The target was the RNase A-like domain of a CdiA-CT protein from Alphaproteobacteria. The site lay across several of its strands and the adjoining helices and loops, and the binder was a nanobody, numbered here sequentially along its chain. All structures and outcomes were model predictions, and experiments might show otherwise.

Target sequence: MMERVRKSQWGNLLAHGGLQRDVSFDSRESANDLVNRTLEINAQRVDEVAPGEKDRAYFTTRFGYRTGREAYITKDGVMYMRNTYGVAIYIVRDRRSSRGYHVQSAFPYNEGD

Starting nanobody: QVQLVESGGGLVQPGGSLRLSCAASGFTYSIDAMGWYRQAPGKQRELVARFVSEDDTDYADSVKGRFTISGDNAKNTVYLQMNSLKPEDTAVYYCNALQILRGSRIIIYDYWGQGTQVTVSS

Modelled complex:
């Protein structure tokens, strides 16, 4: 359950008109597989960060099958449970990592929806 | 109050140019990405261009080489320069801002403008 936050940076975002999504993969194993496939599909973007010169990259990939679920909350506060068919990944250069980057965020995502 | 205000749409002949602007206000924490999506009648909304930073932009294949997204962090504004416009570019263009909240769970906020009509016709 998402708790309403009145006096933090998280404020009441429903009053601000944003669309809120609470996203989850089905399992740790599914998440690992989908993240790895998404990184592989976007290898050029990954290489631009490491060994390349870019500090970060954000990219998405749509799959032909379900990637997870979202609790999609409209600006009016109505919640829908929906399947997701995409994955989004945000990577950041990280010289401490053996790969030269780390995944800052990875989540199932219906881009544009 | 969070607001995205689009401007710059209109009617233009094929081969013409338009520049869309989107100004973001009322955000109390960082925006992770801004971008433009478009929706033509009877079609799904599709990504046109995304701006994360000057070094991280992305484009739909159909607009590569014709459209350029840029940002002005001082004004919290993104622009879409649209050149060599075609009738197929006719759509309502929506500004989007994305926030990724990284706590015990990942929560995504999408913010949408009201849209600006772009019509390319002879």
């Amino acid at each position: 359950m998402m708790e309403r936050v009145r006096k933090s940076q998280w404020g009441n975002l429903l009053a601000h008109g944003g669309l809120q999504r609470d996203v989850s993969f089905d399992s740790r194993e599914s998440a690992n597989d989908l993240v790895n496939r998404t990184l592989e599909i976007n290898a050029q973007r990954v290489d631009e960060v490491a060994p390349g010169e870019k500090d970060r990259a954000y990219f998405t990939t749509r799959f032909g099958y379900r990637t997870g679920r979202e609790a999609y909350i409209t600006k009016d506060g109505v919640m829908y449970m929906r399947n997701t068919y995409g994955v989004a990944i945000y990577i950041v250069r990280d010289r401490r990592s053996s790969r030269g980057y780390h995944v800052q965020s990875a989540f199932p995502y219906n881009e544009g929806d | 109050q969070v607001q995205l205000v689009e401007s710059g749409g209109g009617l233009v002949q094929p081969g013409g140019s338009l520049r869309l602007s989107c100004a973001a206000s009322g955000f109390t924490y960082s925006i992770d990405a801004m971008g433009w999506y478009r929706q033509a009648p009877g079609k799904q909304r599709e990504l046109v261009a995304r701006f994360v930073s000057e070094d991280d932009t992305d484009y739909a294949d159909s607009v590569k080489g014709r459209f350029t997204i840029s940002g002005d962090n001082a004004k919290n504004t993104v622009y879409l320069q649209m050149n060599s416009l075609k009738p197929e570019d006719t759509a309502v263009y929506y500004c989007n801002a994305l926030q990724i909240l990284r706590g015990s769970r990942i929560i995504i906020y999408d913010y949408w403008g009201q849209g600006t009509q772009v019509t390319v016709s002879s």

In the starting complex, CDR3 ran alongside the target's Leu19–Val23 strand, while CDR2 faced the target's Arg45 and Tyr58. Each candidate was compared with the working design, the best found up to that point, and all substitutions were in the nanobody.

The first candidate combined Ser53→Glu in CDR2 with Leu98→Met, Ser104→Glu and Asp110→Gln in CDR3, and the model judged it more likely to bind. Glu53 turned a marginal contact with the target's Arg56 into a salt bridge. Gln110 traded a salt bridge to the target's Arg21 for a hydrogen bond and added packing against target residues Leu19 and Tyr109. Met98 remained on the target's Tyr58, and Glu104 made little contact. The pose also shifted, so no single change could be credited. This became the working design.

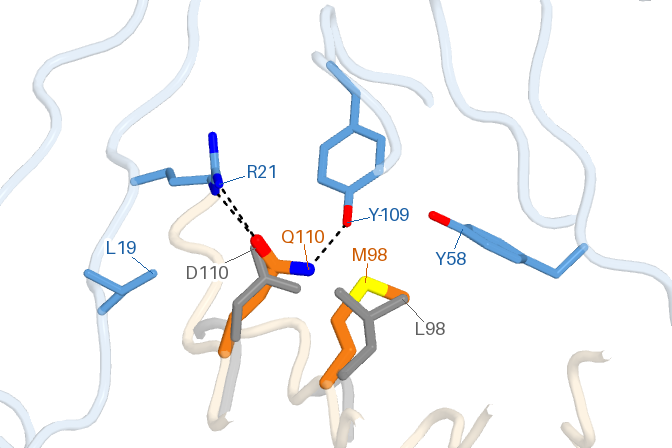
Asp110→Gln and Leu98→Met beside target Leu19, Arg21, Tyr58 and Tyr109, with old side chains gray, new ones orange and target residues blue. Throughout, dashed lines are the polar contacts of just the one model drawn; the discussion ignores those that don't recur across predictions.

Tyr111→Lys, alone in CDR3, made binding far less likely by the model. The tyrosine had rested against the target's Gly18, and replacing its flat ring with a flexible, charged chain may have removed support there. No reliable pose emerged to test that explanation.

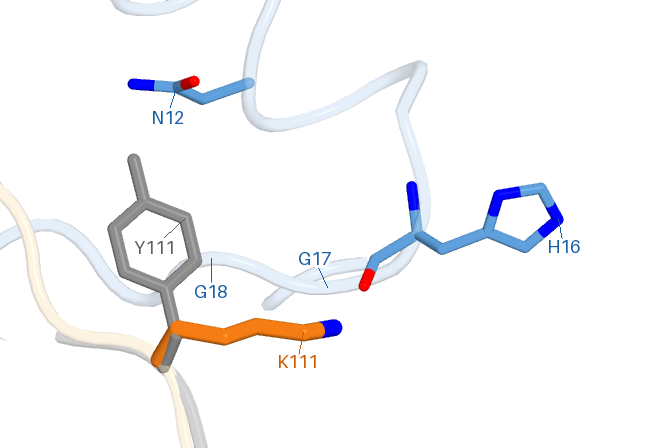
Tyr111→Lys overlaid on the earlier pose, near target His16, Gly17 and Gly18.

With Arg50→Asn, Asp56→Glu, Gly103→Glu and Glu104→Asp, the nanobody was predicted to be much less likely to bind. The model could not place it with confidence. In CDR2, Arg50 had paired with the target's Glu111 and lain against its Tyr58, while Asp56 had paired with the target's Arg45 and hydrogen-bonded to the backbone of that same tyrosine. Disturbing both probably mattered more than changing the peripheral positions 103 and 104.

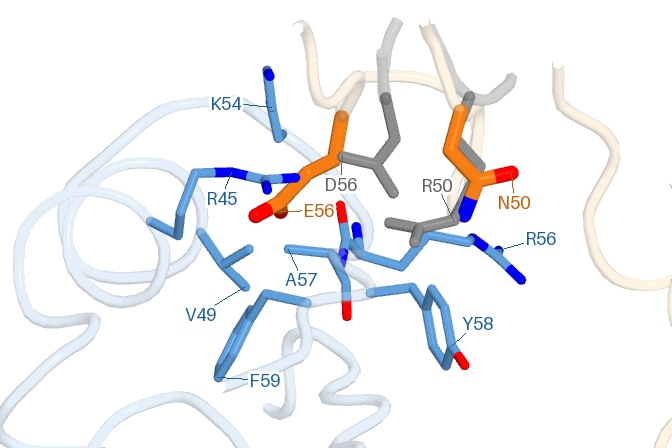
Asp56→Glu and Arg50→Asn overlaid on the earlier pose, near target Arg45, Lys54 and Tyr58.

The CDR3 substitutions Met98→Phe, Arg102→Ile and Tyr109→Thr sharply lowered the modelled likelihood of binding. Phe98 left the target's Tyr58 for its Phe107 and Tyr109, and Ile102 could not reproduce the arginine's hydrogen bonds to target residues Gln104 and Ser105. Thr109 still reached the target's Gln20, but the neighbouring Gln110 lost its bond to target Arg21. The new packing apparently did not offset these losses.

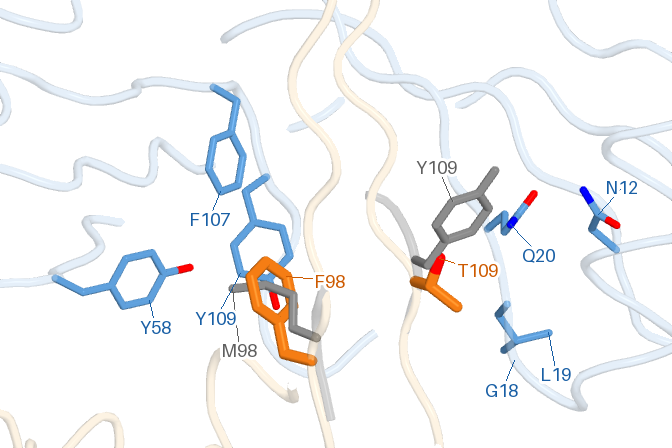
Tyr109→Thr and Met98→Phe with target Gln20, Tyr58, Phe107 and Tyr109.

A candidate carrying Thr57→Asp, Ile108→Tyr, Tyr109→Phe and Tyr111→Phe was less likely to bind, by the model. Position 57 stayed marginal, and the three CDR3 rings broadened their contacts, with Tyr108 hydrogen-bonding to the target's Glu70. However, Gln110 lost its side-chain bonds to target residues Arg21 and Tyr109, suggesting that added bulk came at a neighbour's expense.

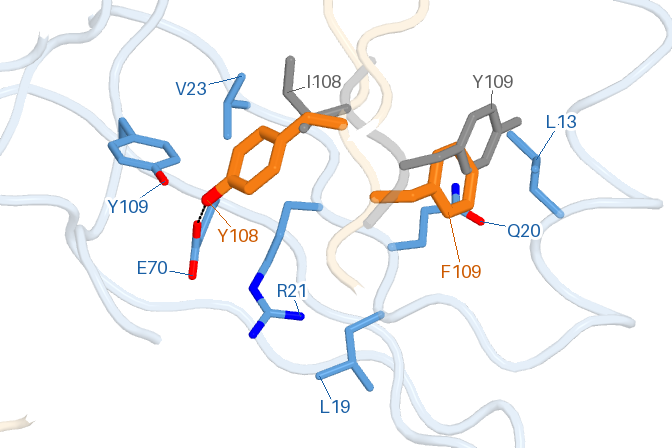
Ile108→Tyr and Tyr109→Phe with target Leu13, Gln20, Arg21 and Glu70.

The model rated Tyr29→Val, Asp56→Asn, Met98→Leu and Tyr111→Phe together as far less likely to bind. Asn56 kept only a hydrogen bond to the target's Arg45, where aspartate had formed a salt bridge, and lost the bond to the backbone of target Tyr58. Leu98 and Phe111 stayed in contact, and position 29 had contributed little, which made the neutralised Asp56 the likeliest cause.

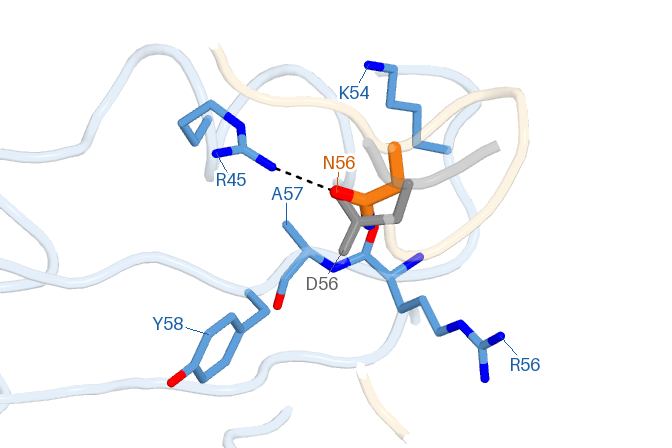
Asp56→Asn with target Arg45, Arg56, Ala57 and Tyr58.

Ala33→Ile, a single substitution in CDR1, made the nanobody more likely to bind in the prediction. Alanine had made no stable contact, whereas the larger, branched isoleucine reached the target's Tyr58. Met98 also gained contacts with target residues Phe107 and Tyr109, as though filling one gap had tightened the whole nonpolar cluster. Ile33 joined the working design.

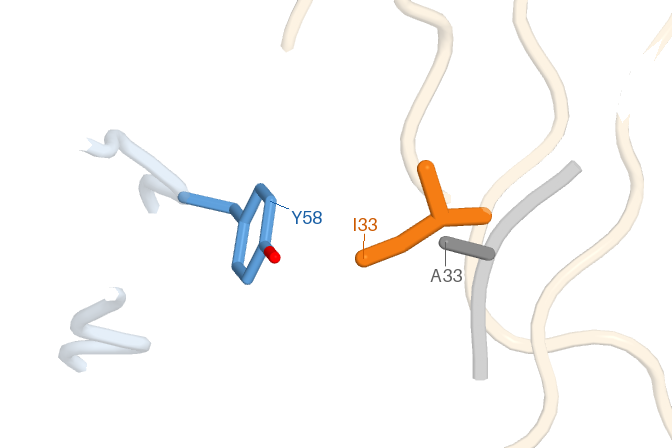
Ala33→Ile beside target Tyr58.

After Thr57→Gln, Ile100→Pro, Ile107→Glu and Tyr109→Leu, binding was computed to be much less likely. The substituted positions largely kept their partners, but Glu107 brought a negative charge close to the target's Asp22. Met98 also lost the target's Phe107, and Gln110 its bond to target Arg21. Charge repulsion and a proline-constrained CDR3 were both plausible causes.

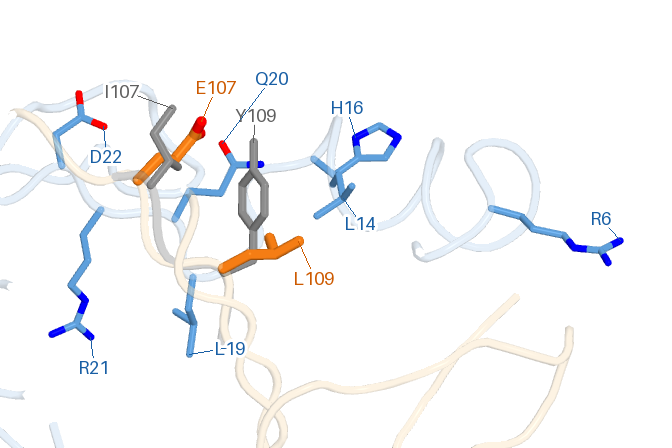
Ile107→Glu and Tyr109→Leu with target Gln20, Arg21 and Asp22.

Asp56→His, Ile100→Leu, Ile107→Leu and Ile108→Thr gave a candidate far less likely to bind, according to the model. Asp56 had by then formed salt bridges with both Arg45 and Lys54 of the target. Histidine kept hydrogen bonds but neither charge pair. Leu100 added a contact with target Tyr90, but Leu107 only grazed the target, Thr108 no longer lay against target Arg21, and Gln110 lost its side-chain bonds. Both loops thus appeared to loosen.

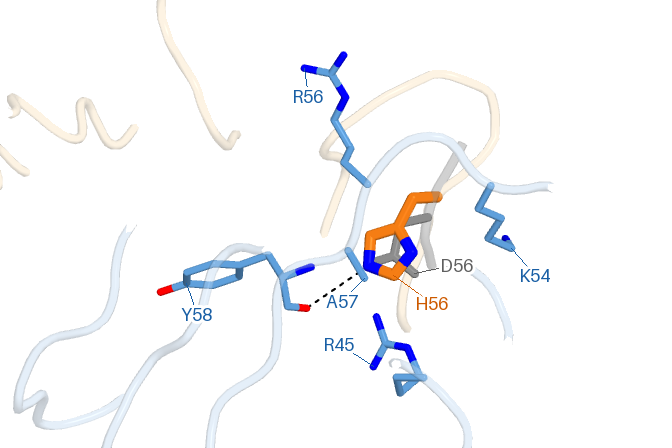
Asp56→His with target Arg45, Lys54 and Tyr58.

Predicted binding became much less likely with Arg50→Phe, Asp55→Asn, Asp58→Gly and Tyr109→Trp. No dependable pose was found. The candidate removed two charge pairs, Arg50 with target Glu111 and Asp58 with target Arg45, which may have sufficed regardless of how tryptophan fitted against the target's Gln20.

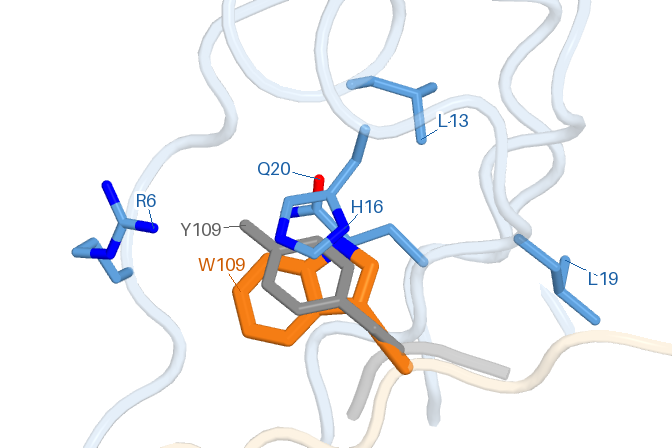
Tyr109→Trp overlaid on the earlier pose, near target Leu13, Leu19 and Gln20.

Ile107→Lys left the nanobody about as likely to bind, by the model. The side chain moved from the target's Gln20 to its Asp22, while the nanobody's Arg105 lost its salt bridge to that aspartate. One contact seemed simply to replace another, and Ile107 was retained.

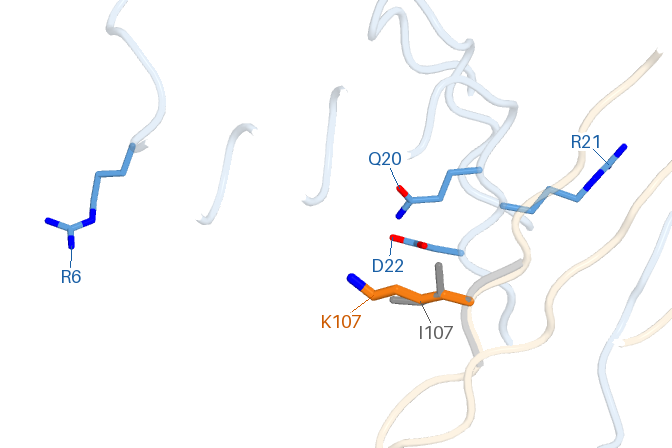
Ile107→Lys with target Gln20, Arg21 and Asp22.

The combination of Asp55→Tyr, Asp58→Glu, Ile100→Trp and Glu104→Tyr was modelled as less likely to bind. Trp100 spread from the target's Phe107 onto its Tyr58, Tyr90 and Ser105, and Glu58 preserved the salt bridge to target Arg45. Positions 55 and 104, however, each lost a hydrogen bond involving the target's backbone, at Asp55 and Arg4 respectively. Those losses may have outweighed the wider packing.

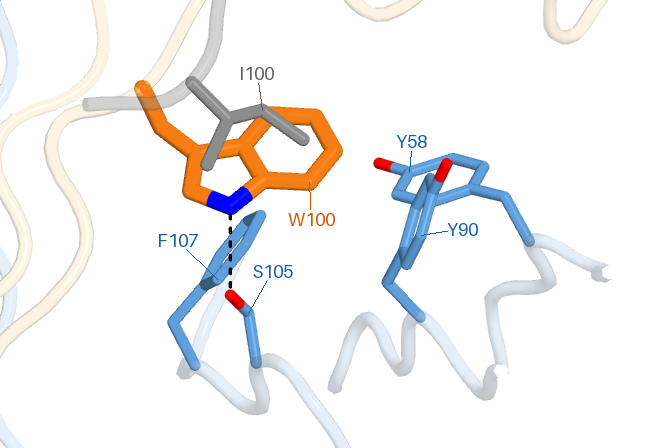
Ile100→Trp among target Tyr58, Tyr90, Ser105 and Phe107.

Asp55→Ser, Leu101→Arg and Tyr111→Lys together made binding more likely in the model's estimate. Ser55 removed a negative charge from beside the target's own Asp55 and settled against target Arg56, while position 101 remained out of contact. In a shifted pose, Lys111 hydrogen-bonded to the backbone of target His16 and lay against target Gly17, and the nanobody's framework Arg45 bonded to the backbone of target Gly112. Since Lys111 had fared badly alone, its effect appeared to depend on the accompanying changes or on Ile33. All three substitutions were carried forward.

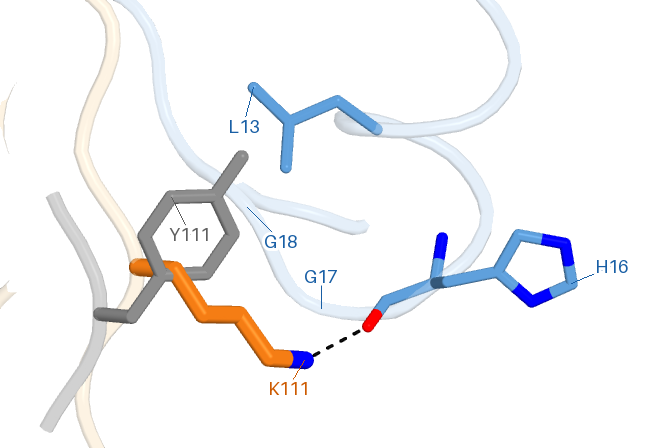
Tyr111→Lys with target His16, Gly17 and Gly18.

The predicted likelihood of binding was essentially unchanged by Arg101→Gln. Neither residue made steady contact with the target, so the arginine's charge probably had not driven the preceding gain. The working design kept Arg101.

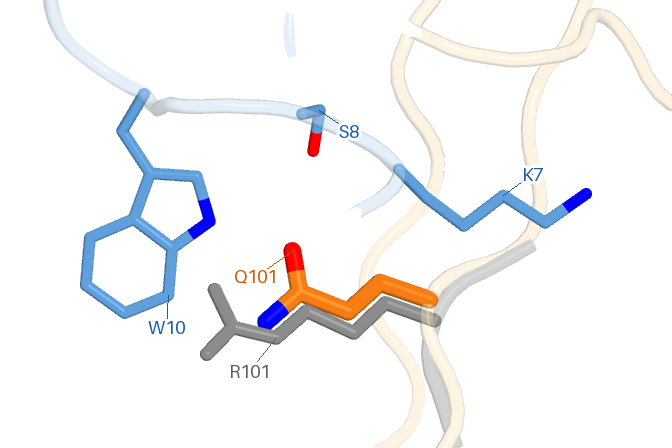
Arg101→Gln with target Lys7, Ser8 and Trp10.

Ile33→Ala, Ser55→Asp, Met98→Leu and Gln110→Asp restored four starting residues and left the nanobody far less likely to bind, by the model. Position 33 lost the target's Tyr58, and position 98 lost its Phe107 and Tyr109. Asp55 shifted onto the target's Lys54, which no longer paired with the nanobody's Asp56. Asp110 regained its salt bridge to target Arg21, but this did not compensate. The result supported the four earlier substitutions as a group.

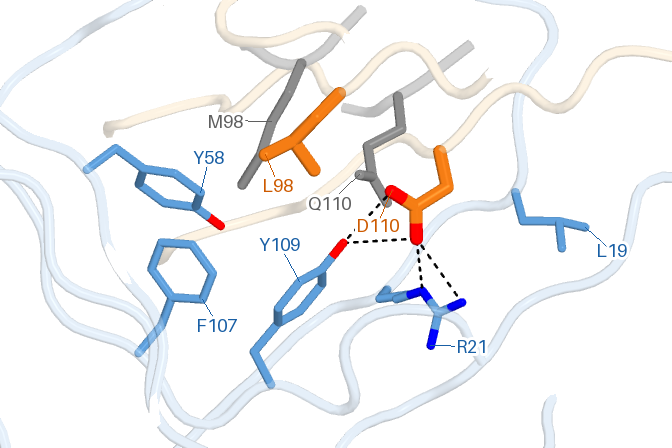
Gln110→Asp and Met98→Leu with target Leu19, Arg21, Tyr58, Phe107 and Tyr109.

For Arg50→Ser, Asp56→Glu and Ile106→Thr, the model found binding much less likely. The pose was too uncertain to interpret. Serine could not replace the charge pair with target Glu111, glutamate may have been too long for the Asp56 site, and threonine offered less nonpolar surface to target residues Val23 and Phe107.

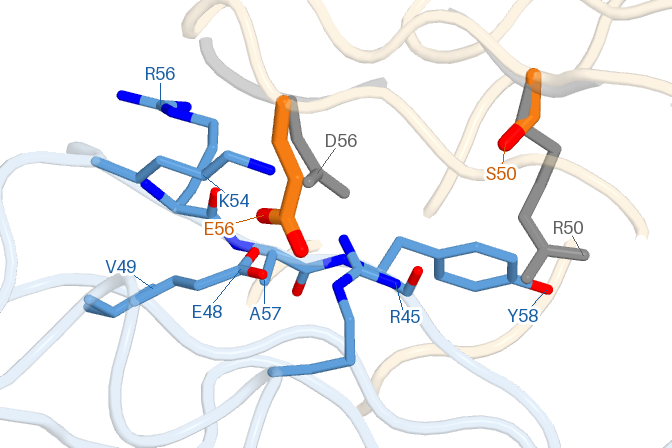
Asp56→Glu and Arg50→Ser overlaid on the earlier pose, near target Arg45, Lys54 and Tyr58.

The best design overall carried Ala33→Ile, Ser53→Glu, Asp55→Ser, Leu98→Met, Leu101→Arg, Ser104→Glu, Asp110→Gln and Tyr111→Lys. By the model, it was far more likely to bind than the starting nanobody, and its interface was predicted with confidence.

Final nanobody: QVQLVESGGGLVQPGGSLRLSCAASGFTYSIDIMGWYRQAPGKQRELVARFVEESDTDYADSVKGRFTISGDNAKNTVYLQMNSLKPEDTAVYYCNAMQIRRGERIIIYQKWGQGTQVTVSS

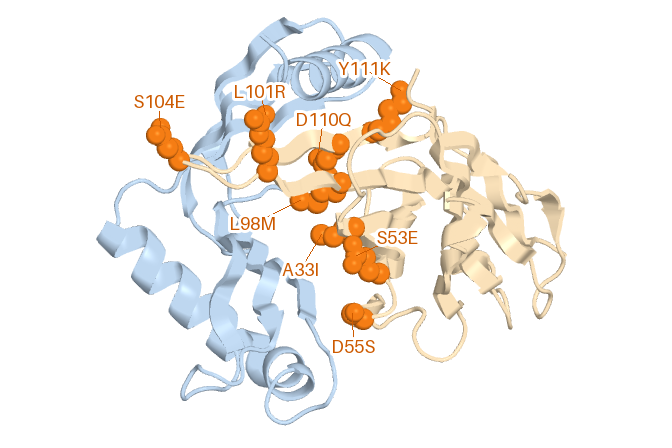
The final complex, with the target pale blue, the nanobody pale orange and side chains differing from the start as orange spheres.

The predictions favored a nonpolar centre flanked by complementary charges. Ile33, Met98, Ile100 and Ile106 covered the target's aromatic patch of Tyr58, Phe107 and Tyr109, with Ile33 the only gain shown in isolation. In CDR2, Asp56 and Asp58 met the target's Arg45, and Arg50 met its Glu111. Every candidate altering Arg50 or Asp56 fared far worse, although neither was changed alone. In CDR3, positions 106, 108 and 110 paired backbone to backbone with the target's Leu19–Val23 strand, where a polar Gln110 also bonded to target Arg21 and Tyr109.

Positions 101 and 107 tolerated some variation, whereas lysine at 111 suited only the later design. The predictions generally disfavored breaking the CDR2 salt bridges, placing acidic residues beside the target's Asp22 or Asp55, and adding CDR3 bulk at the cost of existing hydrogen bonds.